Q: The target is UPF0235 protein EOO59_01235 from Cytophagales, with this sequence: MTLHLHAKPNARRNQLLPGPDGRWTVRLAAPPQAGQANAELLAFLAGVFGVPKRDVQLLSGHAAPFKKVEIRGLSDEAGTQLLARYGP

The starting binder is a nanobody, numbered sequentially along its chain: QVQLVESGGGMVQPGGSLRLSCAASGFTFSIYHMAWVRRAPGKGPEWVSTIGYNGGYTYYADSVKGRFTISRDNAKNTLYLQMNSLKPEDTALYYCARALYFNPDDGEFVFDYWGQGTQVTVSS

Structure prediction before any mutation:
Amino acid sequence: MTLHLHAKPNARRNQLLPGPDGRWTVRLAAPPQAGQANAELLAFLAGVFGVPKRDVQLLSGHAAPFKKVEIRGLSDEAGTQLLARYGP
Amino acid sequence: QVQLVESGGGMVQPGGSLRLSCAASGFTFSIYHMAWVRRAPGKGPEWVSTIGYNGGYTYYADSVKGRFTISRDNAKNTLYLQMNSLKPEDTALYYCARALYFNPDDGEFVFDYWGQGTQVTVSS
């Protein structure tokens, strides 16, 4: 599964929220510097989808707020249903 | 109207076995990670085991590894805990819990609902 995100660092807690244009917003309890927010993002998504961290990979946006992430071993259908738990 | 109803508890001798069940309703069971949590007399909640939404990953507390097996049947909306080689220290109220978050690398989870529990008593 591939997921398009808007990452927002420096939050009080990790939080997954619906965003505009079919993009999810992820608030991260980590600063943006030195890849800390990226590491927190990948660990958080691993826990959301219940997959090992090694199966979550940042594909693009290493230095940008808009990120593309791959979750391996997860179909698009299963991933969409799991994300619906966080939606309205 | 999320409901989690545990059953299968009872009184057994040390070395005995029990199988707990948790009937889930009011939500789409097959997309939630599930856990067993227990509370012994005079103690706070203790995580026992977690299973991923599709059964692909399981994680156990060190105190129950090799003796307990978590499983699920998504067609029947039911979570199970097979408990073998039971010890007096396993005596507790056992809760079925629904988890939004489960990390199979370290067993970290976050849950938002639990049931009323089923009592397991292990005594001579």

A: All structures and binding effects described here are computed predictions, not measurements.

Q: What does Y101R/F102H do in the binder's CDR3 loop?

A: Tyr101 lies against target Phe44, Gly47 and Val48, while Phe102 forms a backbone-to-backbone hydrogen bond with Gly47. With both replaced, predicted affinity falls sharply, and no reliable bound arrangement emerges. Arginine may suit that nonpolar patch poorly, but either replacement could be responsible. The starting design remains the reference, the best so far.

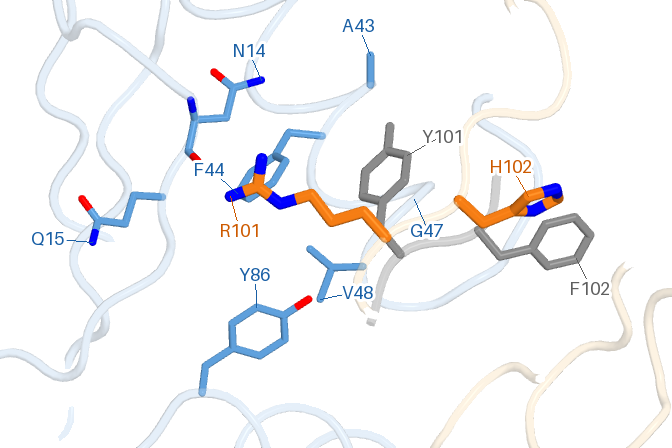
Y101R/F102H is overlaid on the reference pose near target Phe44, Gly47 and Val48, with old side chains gray, new ones orange and target residues blue. The close-ups each come from a single predicted structure, whose polar contacts are dashed; the discussion ignores those that don't recur across predictions.

Q: What about G52T in CDR2?

A: Binder Gly52 has no lasting contact with the target. With threonine, predicted binding is improved, and this variant becomes the reference. Thr52 rests against target Gly50, binder His33 meets target Phe49, and binder Tyr53 and Tyr59 hydrogen-bond to the target backbone at Ala78 and Gly50, respectively. Binder Ile31, Pro104 and Asp105 give up some contact. Threonine probably fills a small gap and steadies the loop.

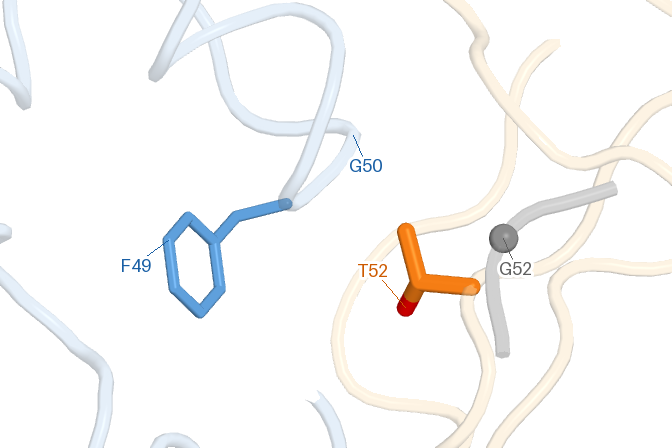
G52T is shown beside target Phe49 and Gly50.

Q: How does L100D in CDR3 compare?

A: Leu100 hydrogen-bonds through its backbone to target Arg85. Predicted affinity is lower with aspartate, so leucine stays. The bond persists, and binder Ile31 regains its own backbone bond to Arg85, but no salt bridge appears. These contacts do not explain the loss.

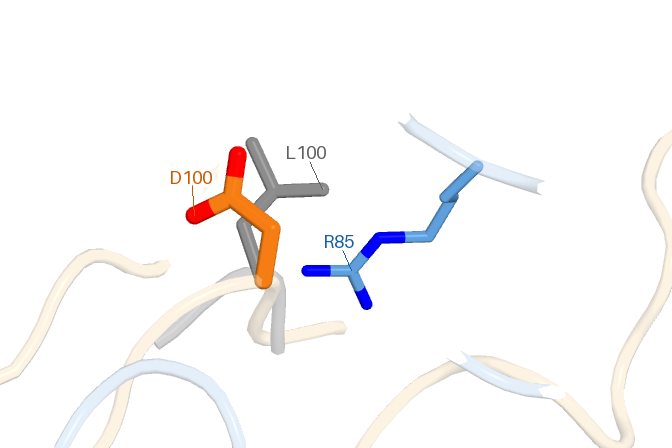
L100D is shown with target Arg85.

Q: What happens with Y59E?

A: In CDR2, Tyr59 hydrogen-bonds to the backbone of target Gly50. Predicted binding is greatly reduced, and the variant is set aside. Its placement on the target is uncertain, but glutamate is shorter and, when charged, cannot donate a hydrogen bond as tyrosine does, so it may fail to keep that link.

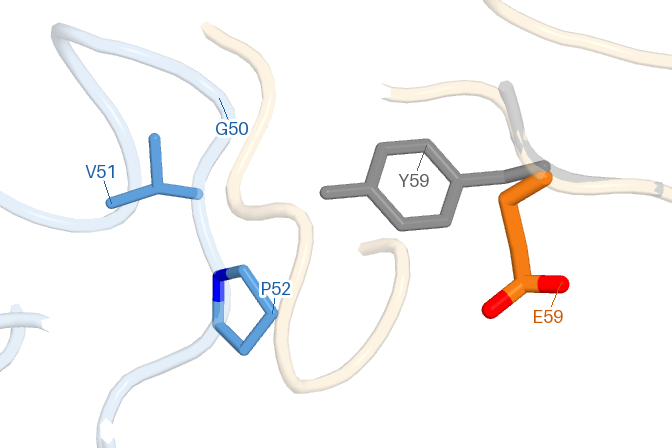
Y59E is overlaid on the reference pose near target Gly50, Val51 and Pro52.

Q: And Y32E, in CDR1?

A: Binder Tyr32 leans against target Arg85. Predicted affinity is much lower with glutamate, and tyrosine is retained. The variant has no dependable pose from which to read contacts. An aromatic ring can lie along an arginine side chain, and an opposite charge alone seems a poor substitute here.

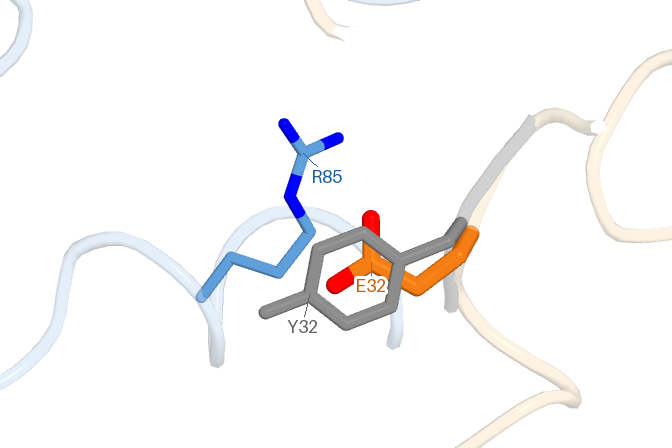
Y32E is overlaid on the reference pose beside target Arg85.

Q: What comes of I31M/N103Y?

A: Ile31 in CDR1 touches target Gln81 and Arg85, and Asn103 in CDR3 hydrogen-bonds to the backbone of target Ala43. Predicted affinity falls steeply, so neither replacement is kept. The complex is too uncertain to assign new contacts. Methionine's flexibility or tyrosine's bulk could disturb the fit, but their effects cannot be separated.

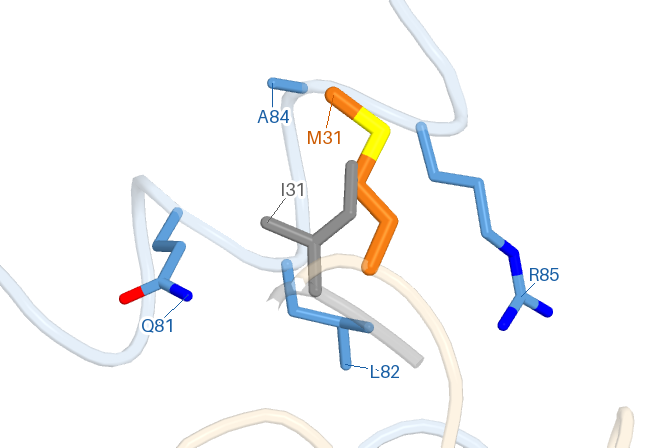
I31M is shown with target Gln81, Leu82, Ala84 and Arg85.

Q: How does Y32G fare?

A: This removes the binder ring that lies against target Arg85. Predicted binding is strongly reduced, with no convincing pose, and the reference stands. Since glycine and glutamate both do badly, loss of the ring is the likeliest shared cause, though glycine may also loosen CDR1.

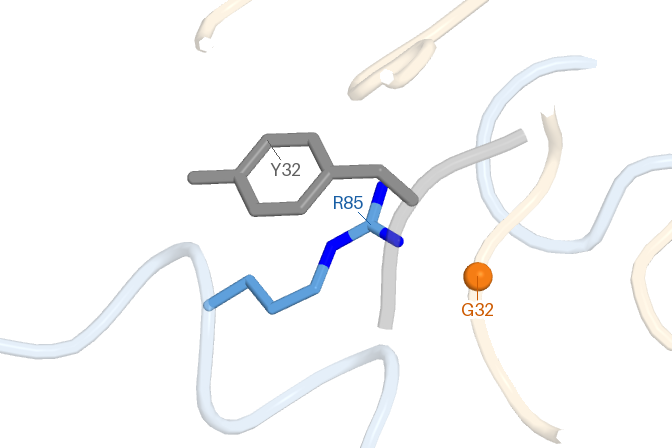
Y32G is shown next to target Arg85.

Q: What is the effect of Y53F?

A: Tyr53 in CDR2 sits among target Leu74, Ala78 and Leu82, hydrogen-bonding to the target backbone at Ala78 and Gly79. Predicted affinity rises, and Y53F joins G52T in the reference. Phe53 keeps the nonpolar contacts without the hydrogen bonds. Burying a hydroxyl means stripping water from it, and those bonds may not repay that cost on this hydrophobic patch.

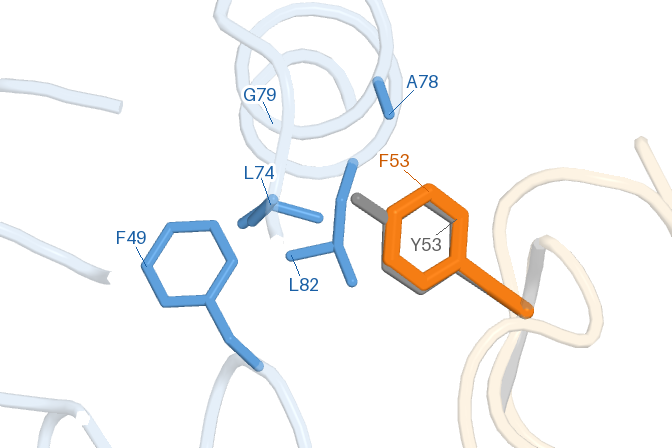
Y53F is shown among target Phe49, Leu74, Ala78, Gly79 and Leu82.

Q: And Y57R, in the same loop?

A: Binder Tyr57 covers target Val51 and Pro52 and hydrogen-bonds to target Asp55. Predicted binding is essentially unchanged, so the reference keeps tyrosine. Arg57 preserves the packing, forms a salt bridge with Asp55 and bonds to the backbone of target Arg72, while binder Pro104 and Asp105 gain contact with Pro52. The cost of dehydrating and immobilizing arginine may cancel these gains.

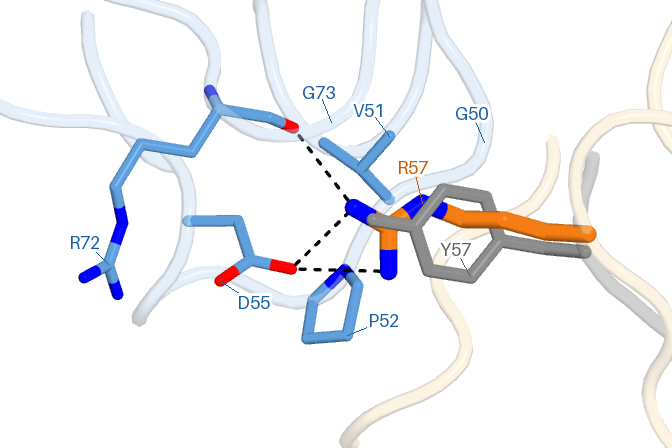
Y57R is shown with target Val51, Pro52, Asp55 and Arg72.

Q: What does Y101E do?

A: In the reference, binder Tyr101 rests on target Phe44, Gly47 and Val48 and bonds to the backbone of target Ala43. Predicted affinity is far lower, and the replacement is dropped. Glu101 touches the same patch but lacks the Ala43 bond, and a new salt bridge between binder Asp106 and target Lys53 does not compensate. A charged group probably sits poorly on this nonpolar helix face.

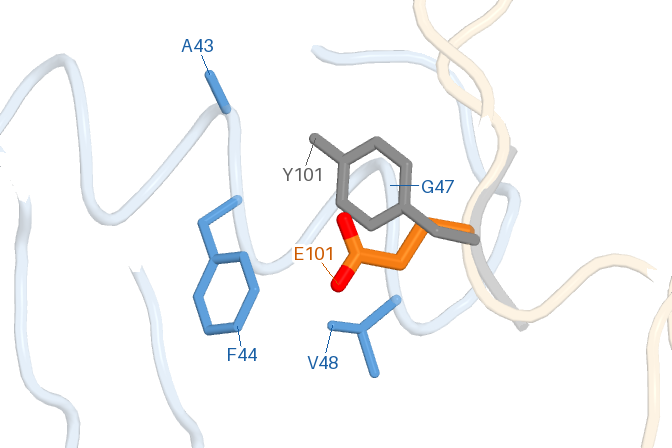
Y101E is shown against target Ala43, Phe44, Gly47 and Val48.

Q: What about I31Y/L100Y?

A: Binder Ile31 now contacts target Gln81, Leu82 and Arg85, and binder Leu100 has its backbone bond to Arg85. Predicted binding is heavily reduced, leaving the reference as it is. Tyr31 touches target Ala84 in place of Leu82, and Tyr100 keeps the backbone bond. Binder Ser30 also gains a hydrogen bond to Gln81, and binder Asp105 meets target Pro52. The larger rings may fit awkwardly around Arg85, but neither can be blamed alone.

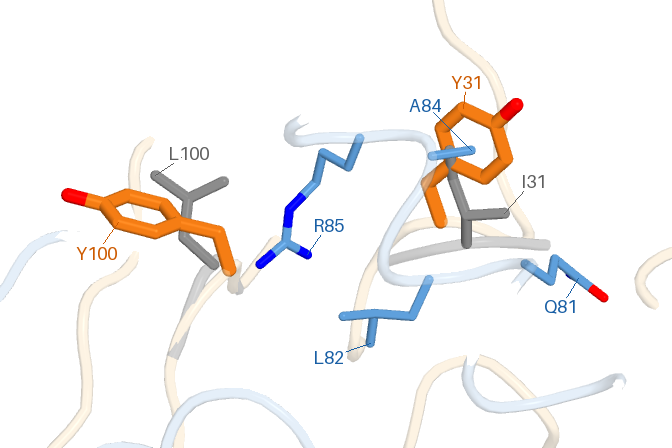
I31Y/L100Y is shown with target Gln81, Leu82, Ala84 and Arg85.

Q: How does D106S/F111I compare?

A: Neither Asp106 nor Phe111, both in CDR3, touches the target consistently. Predicted affinity is higher, and both replacements enter the reference. Ser106 and Ile111 make no stable contact either, although binder Pro104 gains packing against target Pro52. An indirect effect on loop shape is plausible, but it is unclear which replacement matters.

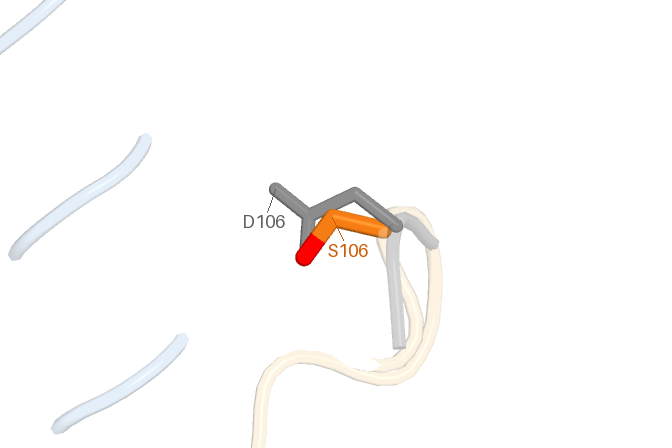
D106S is shown with no target residue near enough to draw.

Q: What happens with F53Y in this reference?

A: Binder Phe53 nestles against target Leu74, Ala78 and Leu82. With the hydroxyl restored, predicted affinity falls, so phenylalanine stays. Tyr53 bonds to the Ala78 backbone and touches Ala78 and Leu82, but loses Leu74. The comparison agrees in both directions, suggesting that this patch prefers a purely nonpolar ring.

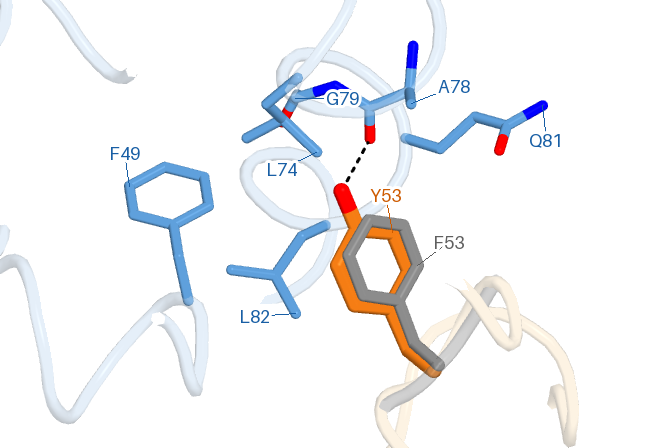
F53Y is shown among target Leu74, Ala78, Gly79 and Leu82.

Q: And L100E?

A: Binder Leu100 still reaches target Arg85 through its backbone. Predicted binding is about unchanged, and leucine is retained. Glu100 keeps that bond, while binder Pro104 loses contact with target Pro52. Negative charge alone therefore seems not to explain the aspartate result. The longer glutamate may suit the loop better, though the two variants come from different references.

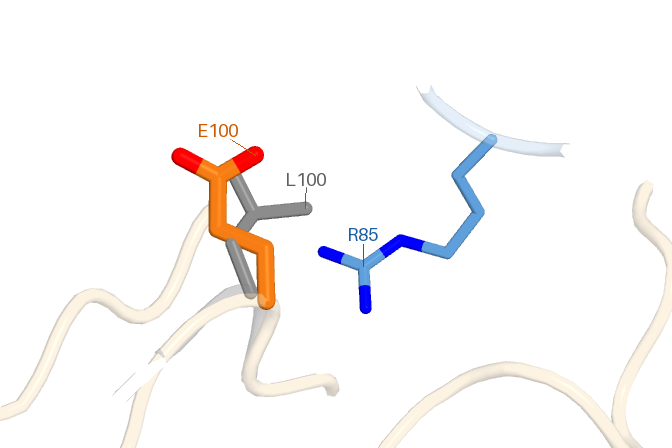
L100E is shown beside target Arg85.

Q: What does F102I do?

A: The backbone of binder Phe102 pairs with that of target Gly47. With isoleucine, predicted affinity falls a long way, and the reference holds. The backbone bond survives, but binder Asn103 loses its bond to target Ala43, and binder Asp105 no longer lies against target Lys53. Isoleucine branches close to the backbone, so it may distort a CDR3 shape that phenylalanine supports.

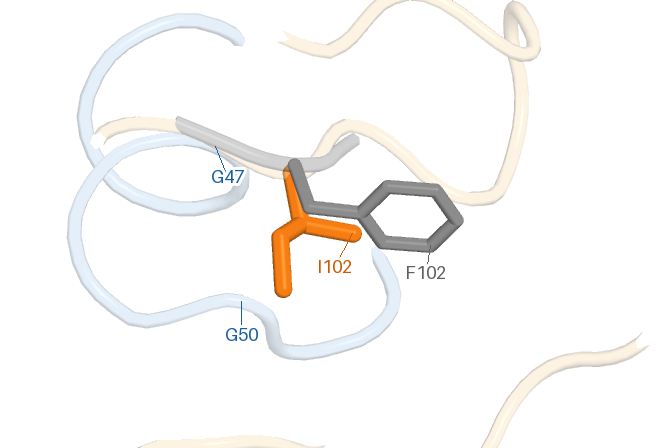
F102I is shown with target Gly47 and Gly50.

Q: How does Y101W fare?

A: Binder Tyr101 bonds to the backbone of target Ala43 while covering target Phe44, Gly47 and Val48. Predicted binding is greatly reduced, so tyrosine remains. Trp101 covers the same residues but bonds to the Phe44 backbone instead. Binder Asn103 loses its Ala43 bond, and binder Asp105 its packing against target Lys53. The larger ring probably displaces the loop, suggesting that aromatic character alone is not enough.

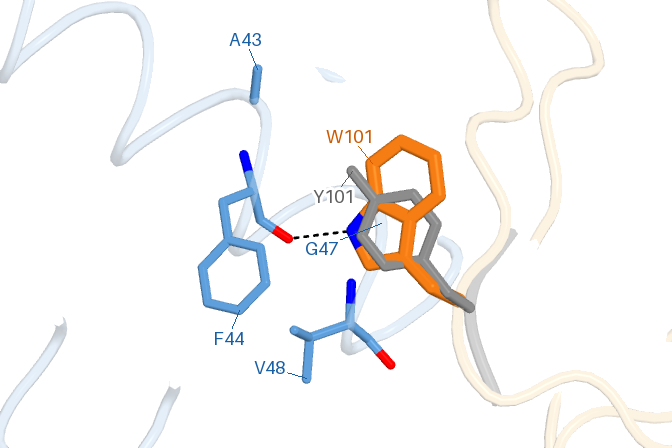
Y101W is shown against target Ala43, Phe44, Gly47 and Val48.

Q: Which design is best overall?

A: The reference carrying G52T/Y53F/D106S/F111I has far higher predicted affinity than the start, and its interface is modelled with confidence. Its sequence is: QVQLVESGGGMVQPGGSLRLSCAASGFTFSIYHMAWVRRAPGKGPEWVSTITFNGGYTYYADSVKGRFTISRDNAKNTLYLQMNSLKPEDTALYYCARALYFNPDSGEFVIDYWGQGTQVTVSS

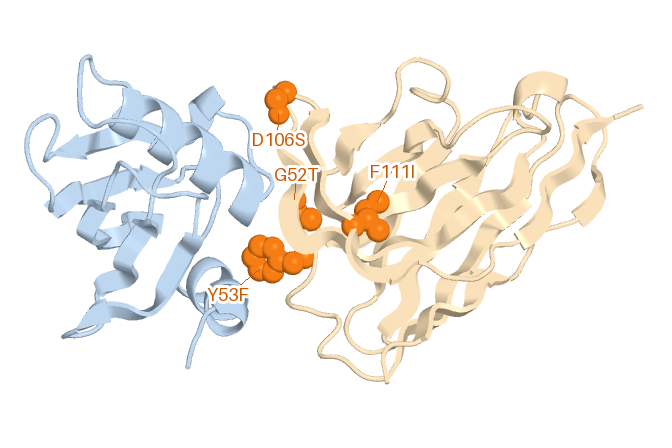
The whole final complex is shown with the target pale blue, the binder pale orange and the side chains of G52T/Y53F/D106S/F111I as orange spheres.

Q: What does this target want from a binder?

A: The predictions favor closely fitting aromatic rings on its helical surfaces: binder Tyr101 on target Phe44, Gly47 and Val48, binder Phe53 on target Ala78, Leu82 and nearby Leu74, and binder Tyr32, alongside Ile31, on target Arg85.

Along the target's Gly50 to Pro52 loop, they favor a compact threonine at binder position 52 and a hydrogen-bonding tyrosine at 59, with either tyrosine or arginine at 57. Binder His33, Phe102, Asn103 and Asp105 add hydrogen bonds to the target backbone. Phenylalanine is preferred to isoleucine at 102, and Ser106 with Ile111 is favored as a pair, perhaps through CDR3 shape.

They argue against removing the ring at binder position 32, adding a hydroxyl at 53, or placing glutamate at 59, aspartate at 100, or glutamate or tryptophan at 101. Extra polar contacts do not reliably raise predicted affinity, and preserving the fit of the rings and loops appears to matter more.